How do you get a small antibody domain to grip a surface that keeps changing character? This site, on a RimI-like ribosomal protein S18 acetylase from Granulicella, combined a mostly polar helix, basic side chains on a strand, and a loop mixing prolines with aspartates. The binder was a 112-residue nanobody. Every structure and outcome described here was computed, and none was measured.

Target: MPFDEISLRRATVDDAPALSIVGAGTTLETFAGLVDGQSLLQHCEKNHSVAAYNNYLTTPDTQAWLAVMQPGNAPIGYILVTPPDLPLDDITPDDIELKRIYLFARFQGTGTGRLLMNKAVEIARESRKKRLLLGVNAENEQALSFYYRNGFTKAGVRKFQVGDTLCDDFILAHPL

Starting nanobody: EVQLVESGGGLVQAGGSLRLSCVASGISISGRRLAWYRQPPGNERDWVATIFKRYTYYADSVKGRFTVSRDNAKNTLYLQMNSLEPEDTATYYCWDQRDEIWGQGTLVTVSS

Predicted structure:
């Protein structure tokens, strides 16, 4: 596997179909066995549609970046960074949210996850933010371990709707 | 079922005012990041204004003329539009970021 051929690039509206596919694919891979399958499919159809990603790509202060594999630029992972919308009492305009960070399992352990996280932190710092926030399913042990290693700590909890399933999430914070 | 329903659009002369409403059902709007977008005829949907908690944000083209607000008791988002210009003619949509839900839209036509 030629891991040296992985690169990050900022998505444009032309990338909404790629984000839809990689978003749905990585979501299915991540949550299979944690969330009811019908709920997971409903979530992918609604929240990982081409239309959903078009909307994000045209929203102010929102960026998506793709991890792509050479040759051919196949999408293998992505991040989505947005203004915050998490139920924490102390959120201010100085906060920013890593709304999504996903990478297909085949490419985990290659340093690509850290490249994606570093890009999210870079975006936050370039935007002069003080704190990077995210929500994560409380049962996603692999993701929690990854975030804790990358300087996040628990800041709160939330309920998160996936299709007809209501999930328990932690809210994590990274000082910048 | 989660729904957002806009109302208050119509025909208004340049310099006039309108107030748009977006009533939510199936969710509470309290504390959420909610936005107004508009789609001028034959064009793409453009961001107009956002409210999140006590914070409000506006596109440069509407700053000082439009005000976004909400009434949590009525579960309703508002857009007060003053000093309307023909360029404000569009279908206006409300949007809930958390659940990624759009309303059906309400048409505003500003005549010269």
């Amino acid at each position: 596997m030629p891991f040296d051929e992985i690169s990050l690039r900022r998505a444009t509206v032309d990338d909404a179909p790629a984000l839809s596919i990689v978003g749905a694919g990585t979501t299915l891979e991540t949550f299979a066995g944690l969330v009811d399958g019908q709920s997971l499919l409903q979530h992918c159809e609604k929240n990982h549609s081409v239309a959903a990603y078009n909307n994000y790509l045209t929203t102010p202060d929102t960026q998506a970046w793709l991890a792509v594999m050479q040759p051919g630029n196949a999408p293998i992972g992505y991040i989505l960074v947005t203004p915050p919308d998490l139920p924490l009492d102390d959120i201010t305009p100085d906060d920013i949210e890593l709304k999504r960070i996903y990478l297909f399992a085949r490419f985990q352990g290659t340093g690509t996850g850290r490249l994606l996280m570093n890009k999210a932190v870079e975006i936050a710092r370039e935007s002069r933010k003080k704190r990077l926030l995210l929500g994560v399913n409380a049962e996603n042990e692999q993701a929690l371990s990854f975030y804790y290693r990358n300087g996040f700590t628990k800041a709160g909890v939330r309920k998160f709707q996936v299709g007809d399933t209501l999930c328990d999430d932690f809210i994590l914070a990274h000082p910048l | 079922e989660v729904q957002l329903v806009e109302s208050g659009g119509g025909l208004v002369q340049a310099g006039g005012s309108l107030r748009l409403s977006c009533v939510a059902s199936g969710i509470s709007i309290s504390g959420r990041r909610l936005a107004w977008y508009r789609q001028p005829p034959g064009n793409e949907r453009d961001w107009v204004a956002t409210i999140f908690k006590r914070y409000t944000y506006y596109a440069d083209s509407v700053k000082g003329r439009f005000t976004v607000s909400r009434d949590n008791a009525k579960n309703t988002l508002y857009l007060q539009m003053n000093s309307l210009e023909p360029e404000d003619t569009a279908t206006y949509y409300c949007w809930d970021q958390r659940d990624e839900i759009w309303g059906q839209g309400t048409l505003v036509t500003v005549s010269s």

Numbering runs sequentially along each chain and follows no antibody scheme. At the start, the nanobody's CDR1 and CDR2 met the target loop from Pro83 to Pro93. CDR3 reached both that loop and the helix running from Lys46, while framework aromatics lay against the target's Asn55, Thr59 and Pro60. Each trial made one substitution in the parent, meaning the best design up to that point.

Trial 1, E100T in CDR3, ranked lower than the parent. The binder's Glu100 had rested against the target's Asn47 and Tyr56, hydrogen bonded to both, and formed a salt bridge with target Arg100. The threonine variant could not be placed reliably, probably because a short, neutral side chain supplies neither the reach nor the charge. Glutamate stayed.

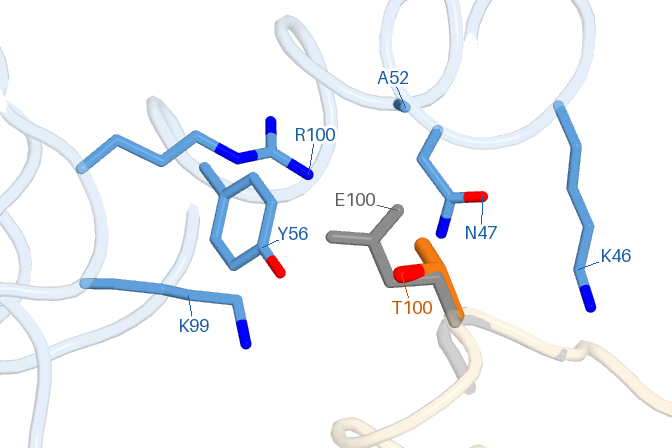
E100T laid onto the parent's pose near target Asn47, Tyr56 and Arg100, with the old side chain gray, the new one orange and target residues blue. Throughout, dashed lines are the polar contacts of just the one model drawn; the text goes by what most predictions agree on, which may be fewer bonds.

In trial 2, I101D was predicted to boost binding greatly. This CDR3 isoleucine had leaned against the target's Lys46, and the aspartate formed a salt bridge with it. Charge pairing may have contributed, as may the removal of a bulky, greasy group from a polar spot. This variant became the parent.

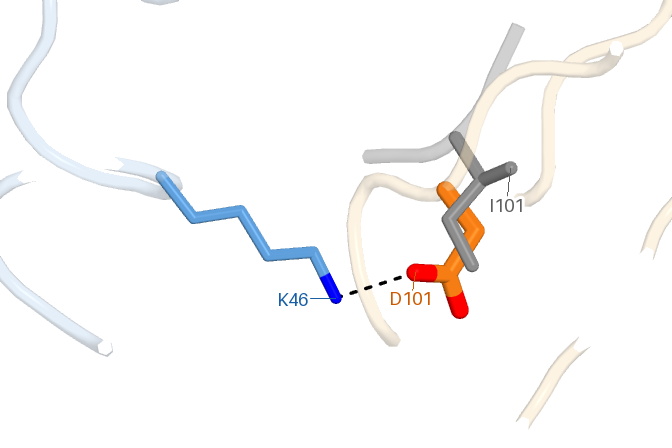
I101D beside target Lys46.

Y57F in trial 3 left predicted affinity about the same. Tyr57 of CDR2 had only grazed the target's Pro93, and phenylalanine settled against it more fully. Neither the hydroxyl nor the closer contact seemed to matter much, and tyrosine was retained.

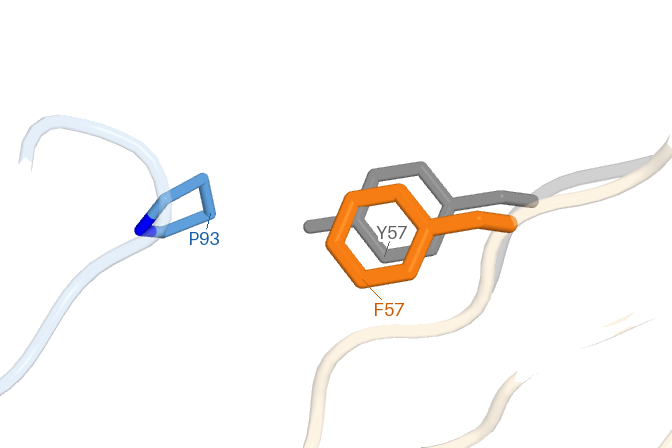
Y57F next to target Pro93.

With F52N, trial 4, predicted binding was far weaker. The ring of Phe52 in CDR2 had lain against Pro84 and Ile91 of the target loop, and the asparagine variant yielded no trustworthy binding mode. A small polar amide was presumably a poor cover for those nonpolar side chains, and the parent stood.

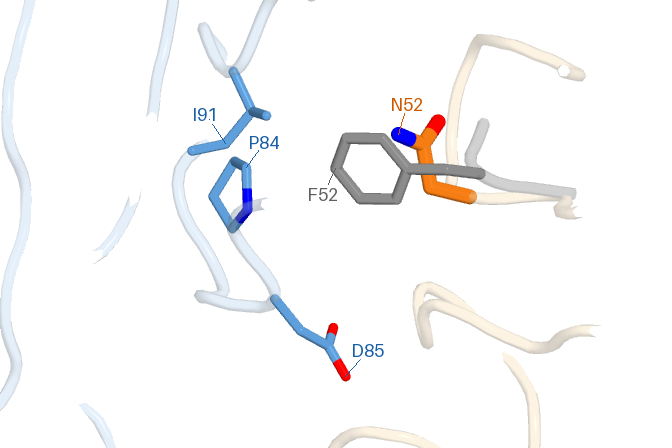
F52N with target Pro84, Asp85 and Ile91.

Trial 5 introduced D101Q, which was expected to hurt. The salt bridge to target Lys46 gave way to a glancing contact. Glutamine is polar, but it is also neutral and longer than aspartate, and either difference could have counted. Asp101 remained.

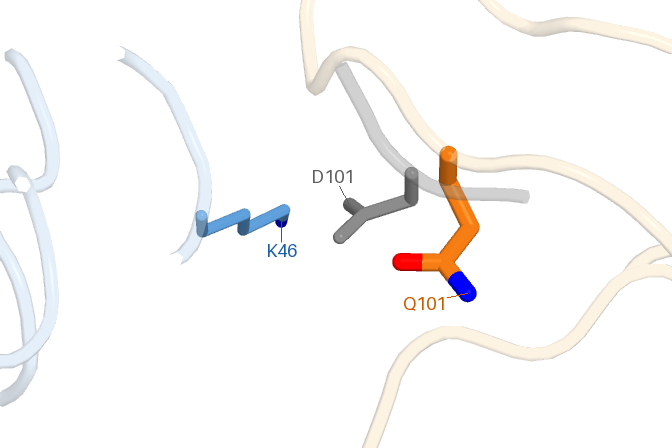
D101Q beside target Lys46.

F52T, in trial 6, ranked far lower. Threonine made no stable contact with the target, leaving Pro84 and Ile91 without the ring that had covered them. Nearby, the binder's Lys53 gained a salt bridge to target Asp89, and its Arg54 a hydrogen bond to that residue's backbone. These polar gains apparently could not replace the lost packing, so the substitution was dropped.

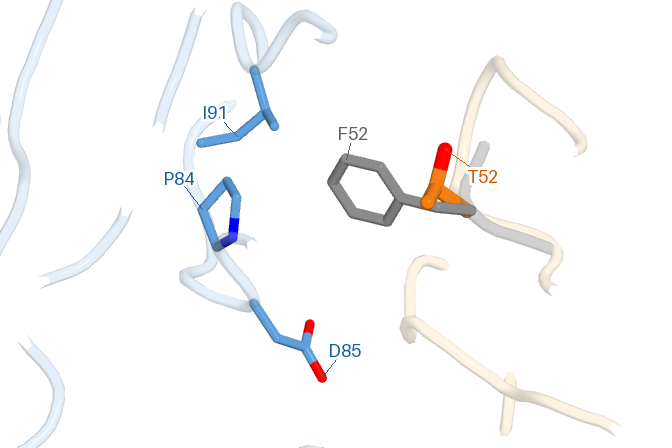
F52T with target Pro84, Asp85 and Ile91.

Trial 7 was Q97L in CDR3, and the ranking hardly moved. Gln97 had hydrogen bonded to the backbone of target Pro83, whereas leucine only brushed the target's Tyr56, Asp85 and Lys99. The binder's Phe52 also lost contact with Pro84. The glutamine's hydrogen bond therefore looked dispensable, but leucine offered no net gain and was not adopted.

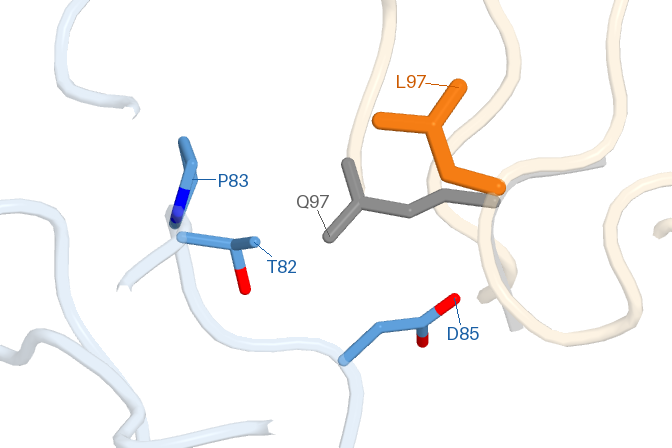
Q97L near target Thr82, Pro83 and Asp85.

For F52W in trial 8, predicted affinity was higher. Tryptophan kept the contacts with target Pro84 and Ile91 and extended them to Thr92 and Pro93, while the binder's Arg98 came to rest against target Pro87. Proline rings stack well on aromatic faces, and the broader indole plausibly covered more of this loop. Trp52 joined Asp101 in the parent.

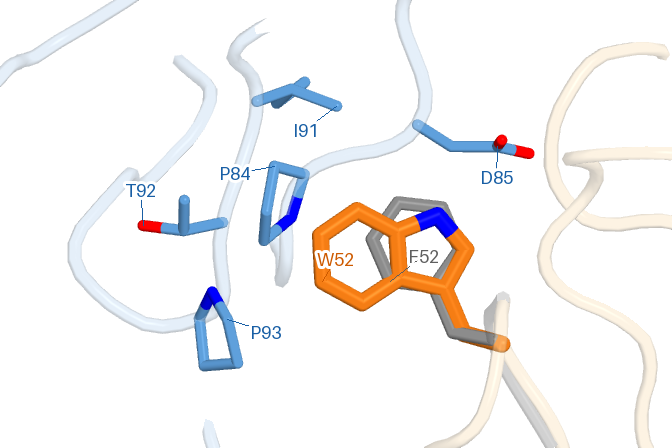
F52W with target Pro84, Ile91, Thr92 and Pro93.

Trial 9, D101L, was predicted to diminish binding. Leucine made only slight contact with target Lys46 in place of the salt bridge, and the binder's Glu100 no longer nestled against target Asn47. As with the original isoleucine, a bulky hydrophobe seemed ill suited here, and it may have disturbed its neighbor. Aspartate was kept.

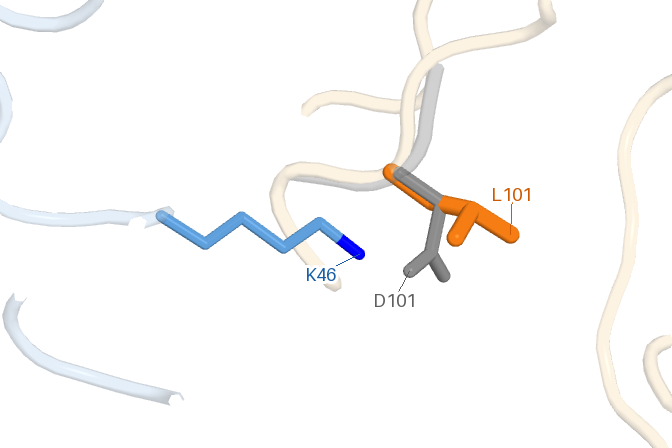
D101L beside target Lys46.

W52L in trial 10 gave far weaker predicted binding. The indole had spanned the target loop from Pro84 to Pro93, but with leucine no dependable pose emerged. Taken with the asparagine and threonine results, this suggested that hydrophobicity alone was insufficient and that a broad, flat ring mattered. Trp52 stayed.

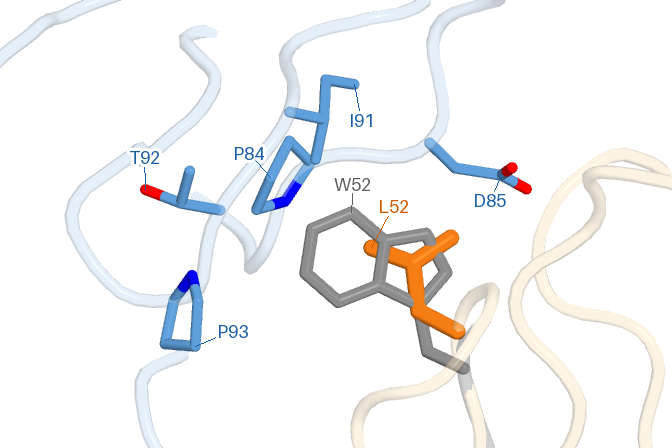
W52L with target Pro84, Ile91, Thr92 and Pro93.

In trial 11, R32N in CDR1 ranked far below the parent. Arg32 had made only marginal contact with target Asp85, yet the asparagine variant could not be positioned with any certainty. The contacts did not explain so large a drop. The arginine, which was retained, may have supported the shape of CDR1 or supplied positive charge near the acidic loop.

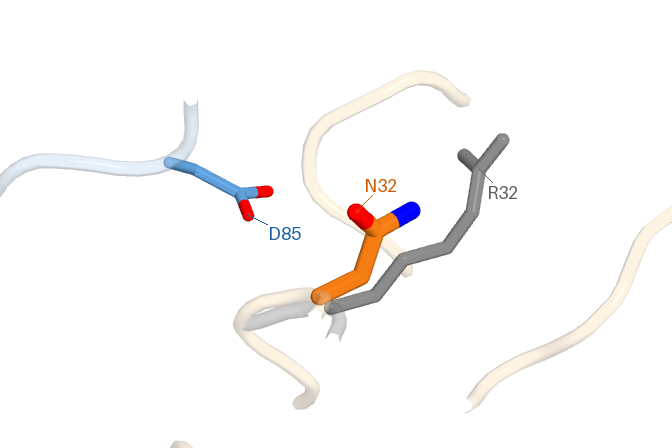
R32N laid onto the parent's pose near target Asp85.

D101G, trial 12, made no clear difference to predicted binding. Glycine lost the salt bridge and scarcely reached target Lys46, so that ion pair could not be the whole reason for aspartate's advantage. One reading that fitted every variant was that this position disliked the bulk of isoleucine, leucine and glutamine, while small residues suited the local backbone. The parent kept Asp101.

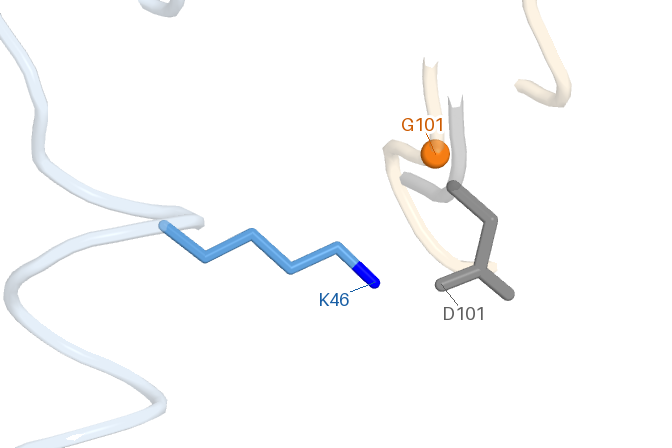
D101G beside target Lys46.

Trial 13 made K53R in CDR2, and predicted affinity was essentially unchanged. Lysine had hydrogen bonded to the backbone of target Ile91. Arginine bonded to the backbone of Leu88 instead and lay along Ile91. Either long, basic side chain seemed able to find a partner on this loop, and lysine remained.

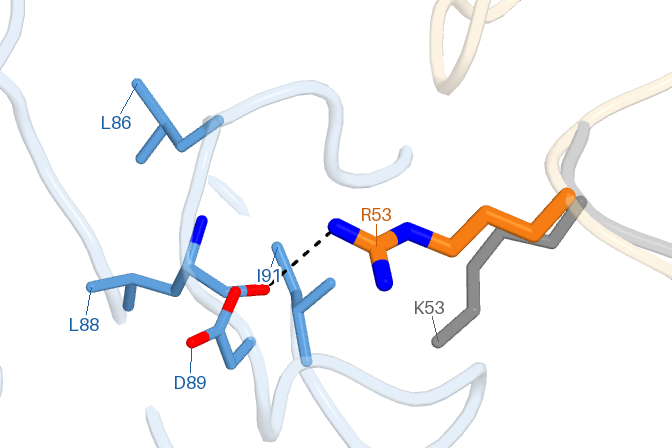
K53R near target Leu88, Asp89 and Ile91.

Y55W, also in CDR2, ranked about level with the parent in trial 14. The binder's Tyr55 had sat against target Pro93, and tryptophan added contact with Thr92. Tyrosine may already have covered the useful surface, and the larger ring was not carried forward.

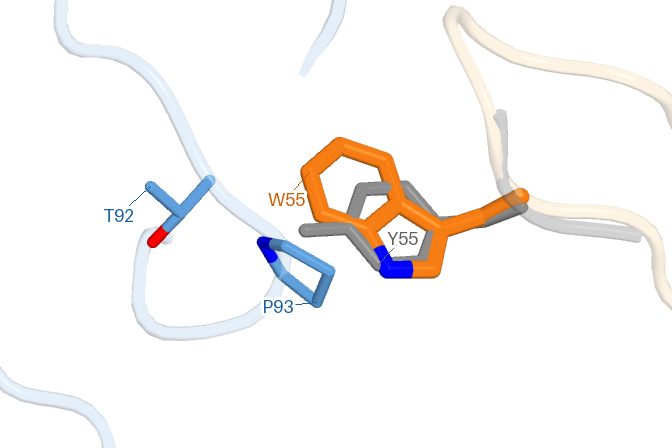
Y55W with target Thr92 and Pro93.

R98A in trial 15 was expected to hurt badly. This CDR3 arginine had formed a salt bridge with target Asp85, hydrogen bonded to its backbone, and lain against both Asp85 and Pro87. Alanine preserved only the hydrogen bond from the binder's own backbone to Asp85. The arginine's charge and reach probably both mattered, especially with the binder's acidic Asp96 also close to Asp85. Arg98 stayed.

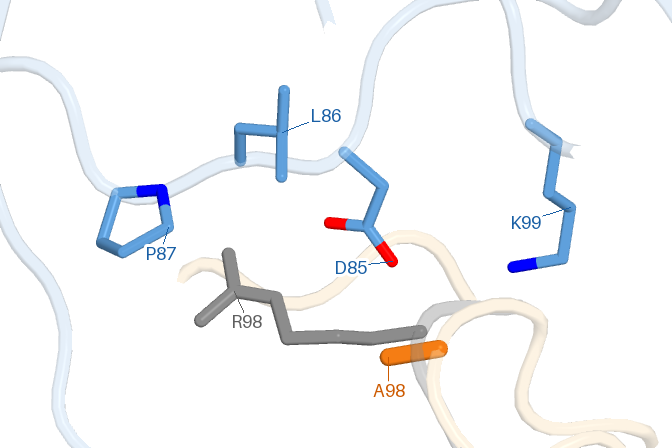
R98A near target Asp85, Pro87 and Lys99.

With Q97F in trial 16, predicted binding was stronger. Phenylalanine gave up the hydrogen bond to the backbone of target Pro83, kept its own backbone bond to target Lys99, and fitted against Tyr56 and Thr59. The ring plausibly filled space that leucine had not used well.

The surrounding contacts shifted too, so the gain may not have come from the ring's packing alone. The binder's Arg33 gained contact with target Pro84, and its Arg45 and Trp95 engaged target Asn55. Its Arg98 let go of target Pro87, and its Trp102 left Asn55. Phe97 entered the parent.

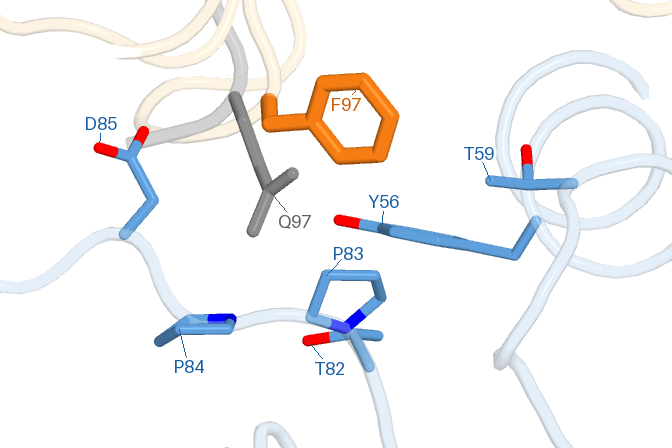
Q97F among target Tyr56, Thr59, Pro83 and Asp85.

Trial 17, D99Y in CDR3, lowered predicted affinity. The binder's Asp99 had used its backbone to hydrogen bond to target Lys46 and Asn47, and with tyrosine only the bond to Asn47 survived. Since these were main-chain contacts, the bulky ring may have acted indirectly by nudging CDR3. Aspartate was retained.

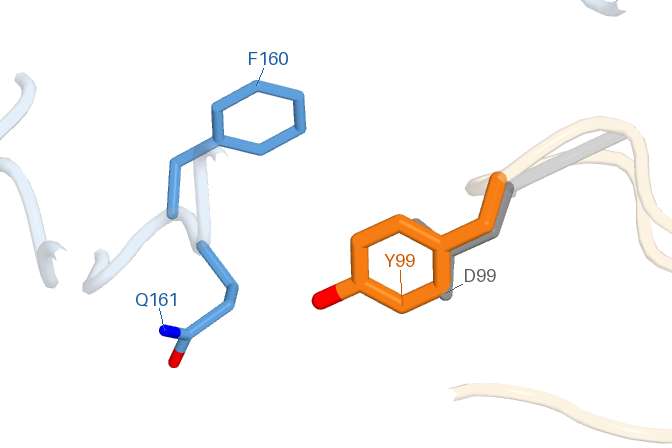
D99Y with target Phe160 and Gln161.

The best design overall carried F52W, Q97F and I101D. It ranked far higher than the starting nanobody, and its interface was predicted with confidence.

Final nanobody: EVQLVESGGGLVQAGGSLRLSCVASGISISGRRLAWYRQPPGNERDWVATIWKRYTYYADSVKGRFTVSRDNAKNTLYLQMNSLEPEDTATYYCWDFRDEDWGQGTLVTVSS

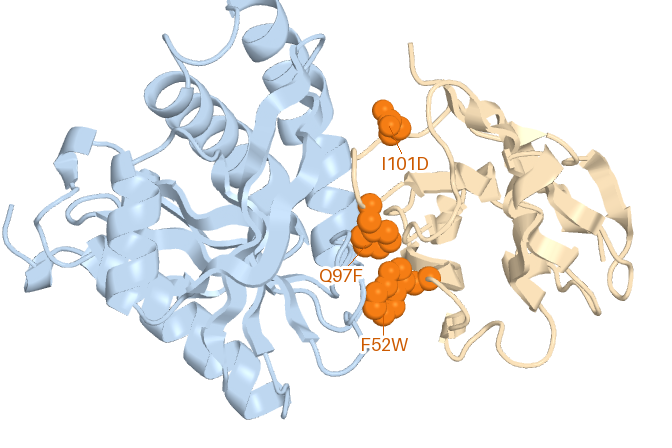
The final complex, with the target pale blue, the binder pale orange and the side chains that differ from the start shown as orange spheres.

For this target, the predictions favored aromatic rings at two binder positions: tryptophan at 52, across the target's Pro84, Ile91, Thr92 and Pro93, and phenylalanine at 97, against its Tyr56 and Thr59. They also favored long, charged side chains in CDR3, with Arg98 paired to target Asp85 and Glu100 reaching target Asn47, Tyr56 and Arg100. Position 101, beside target Lys46, did best with a small residue, either aspartate or glycine.

Arg32 and Asp99 were worth preserving despite little direct side-chain contact, while positions 53, 55 and 57 accepted conservative substitutions with no predicted gain. The models argued against non-aromatic residues at 52, short neutral ones at 32, 98 or 100, a bulky ring at 99, and large uncharged side chains at 101.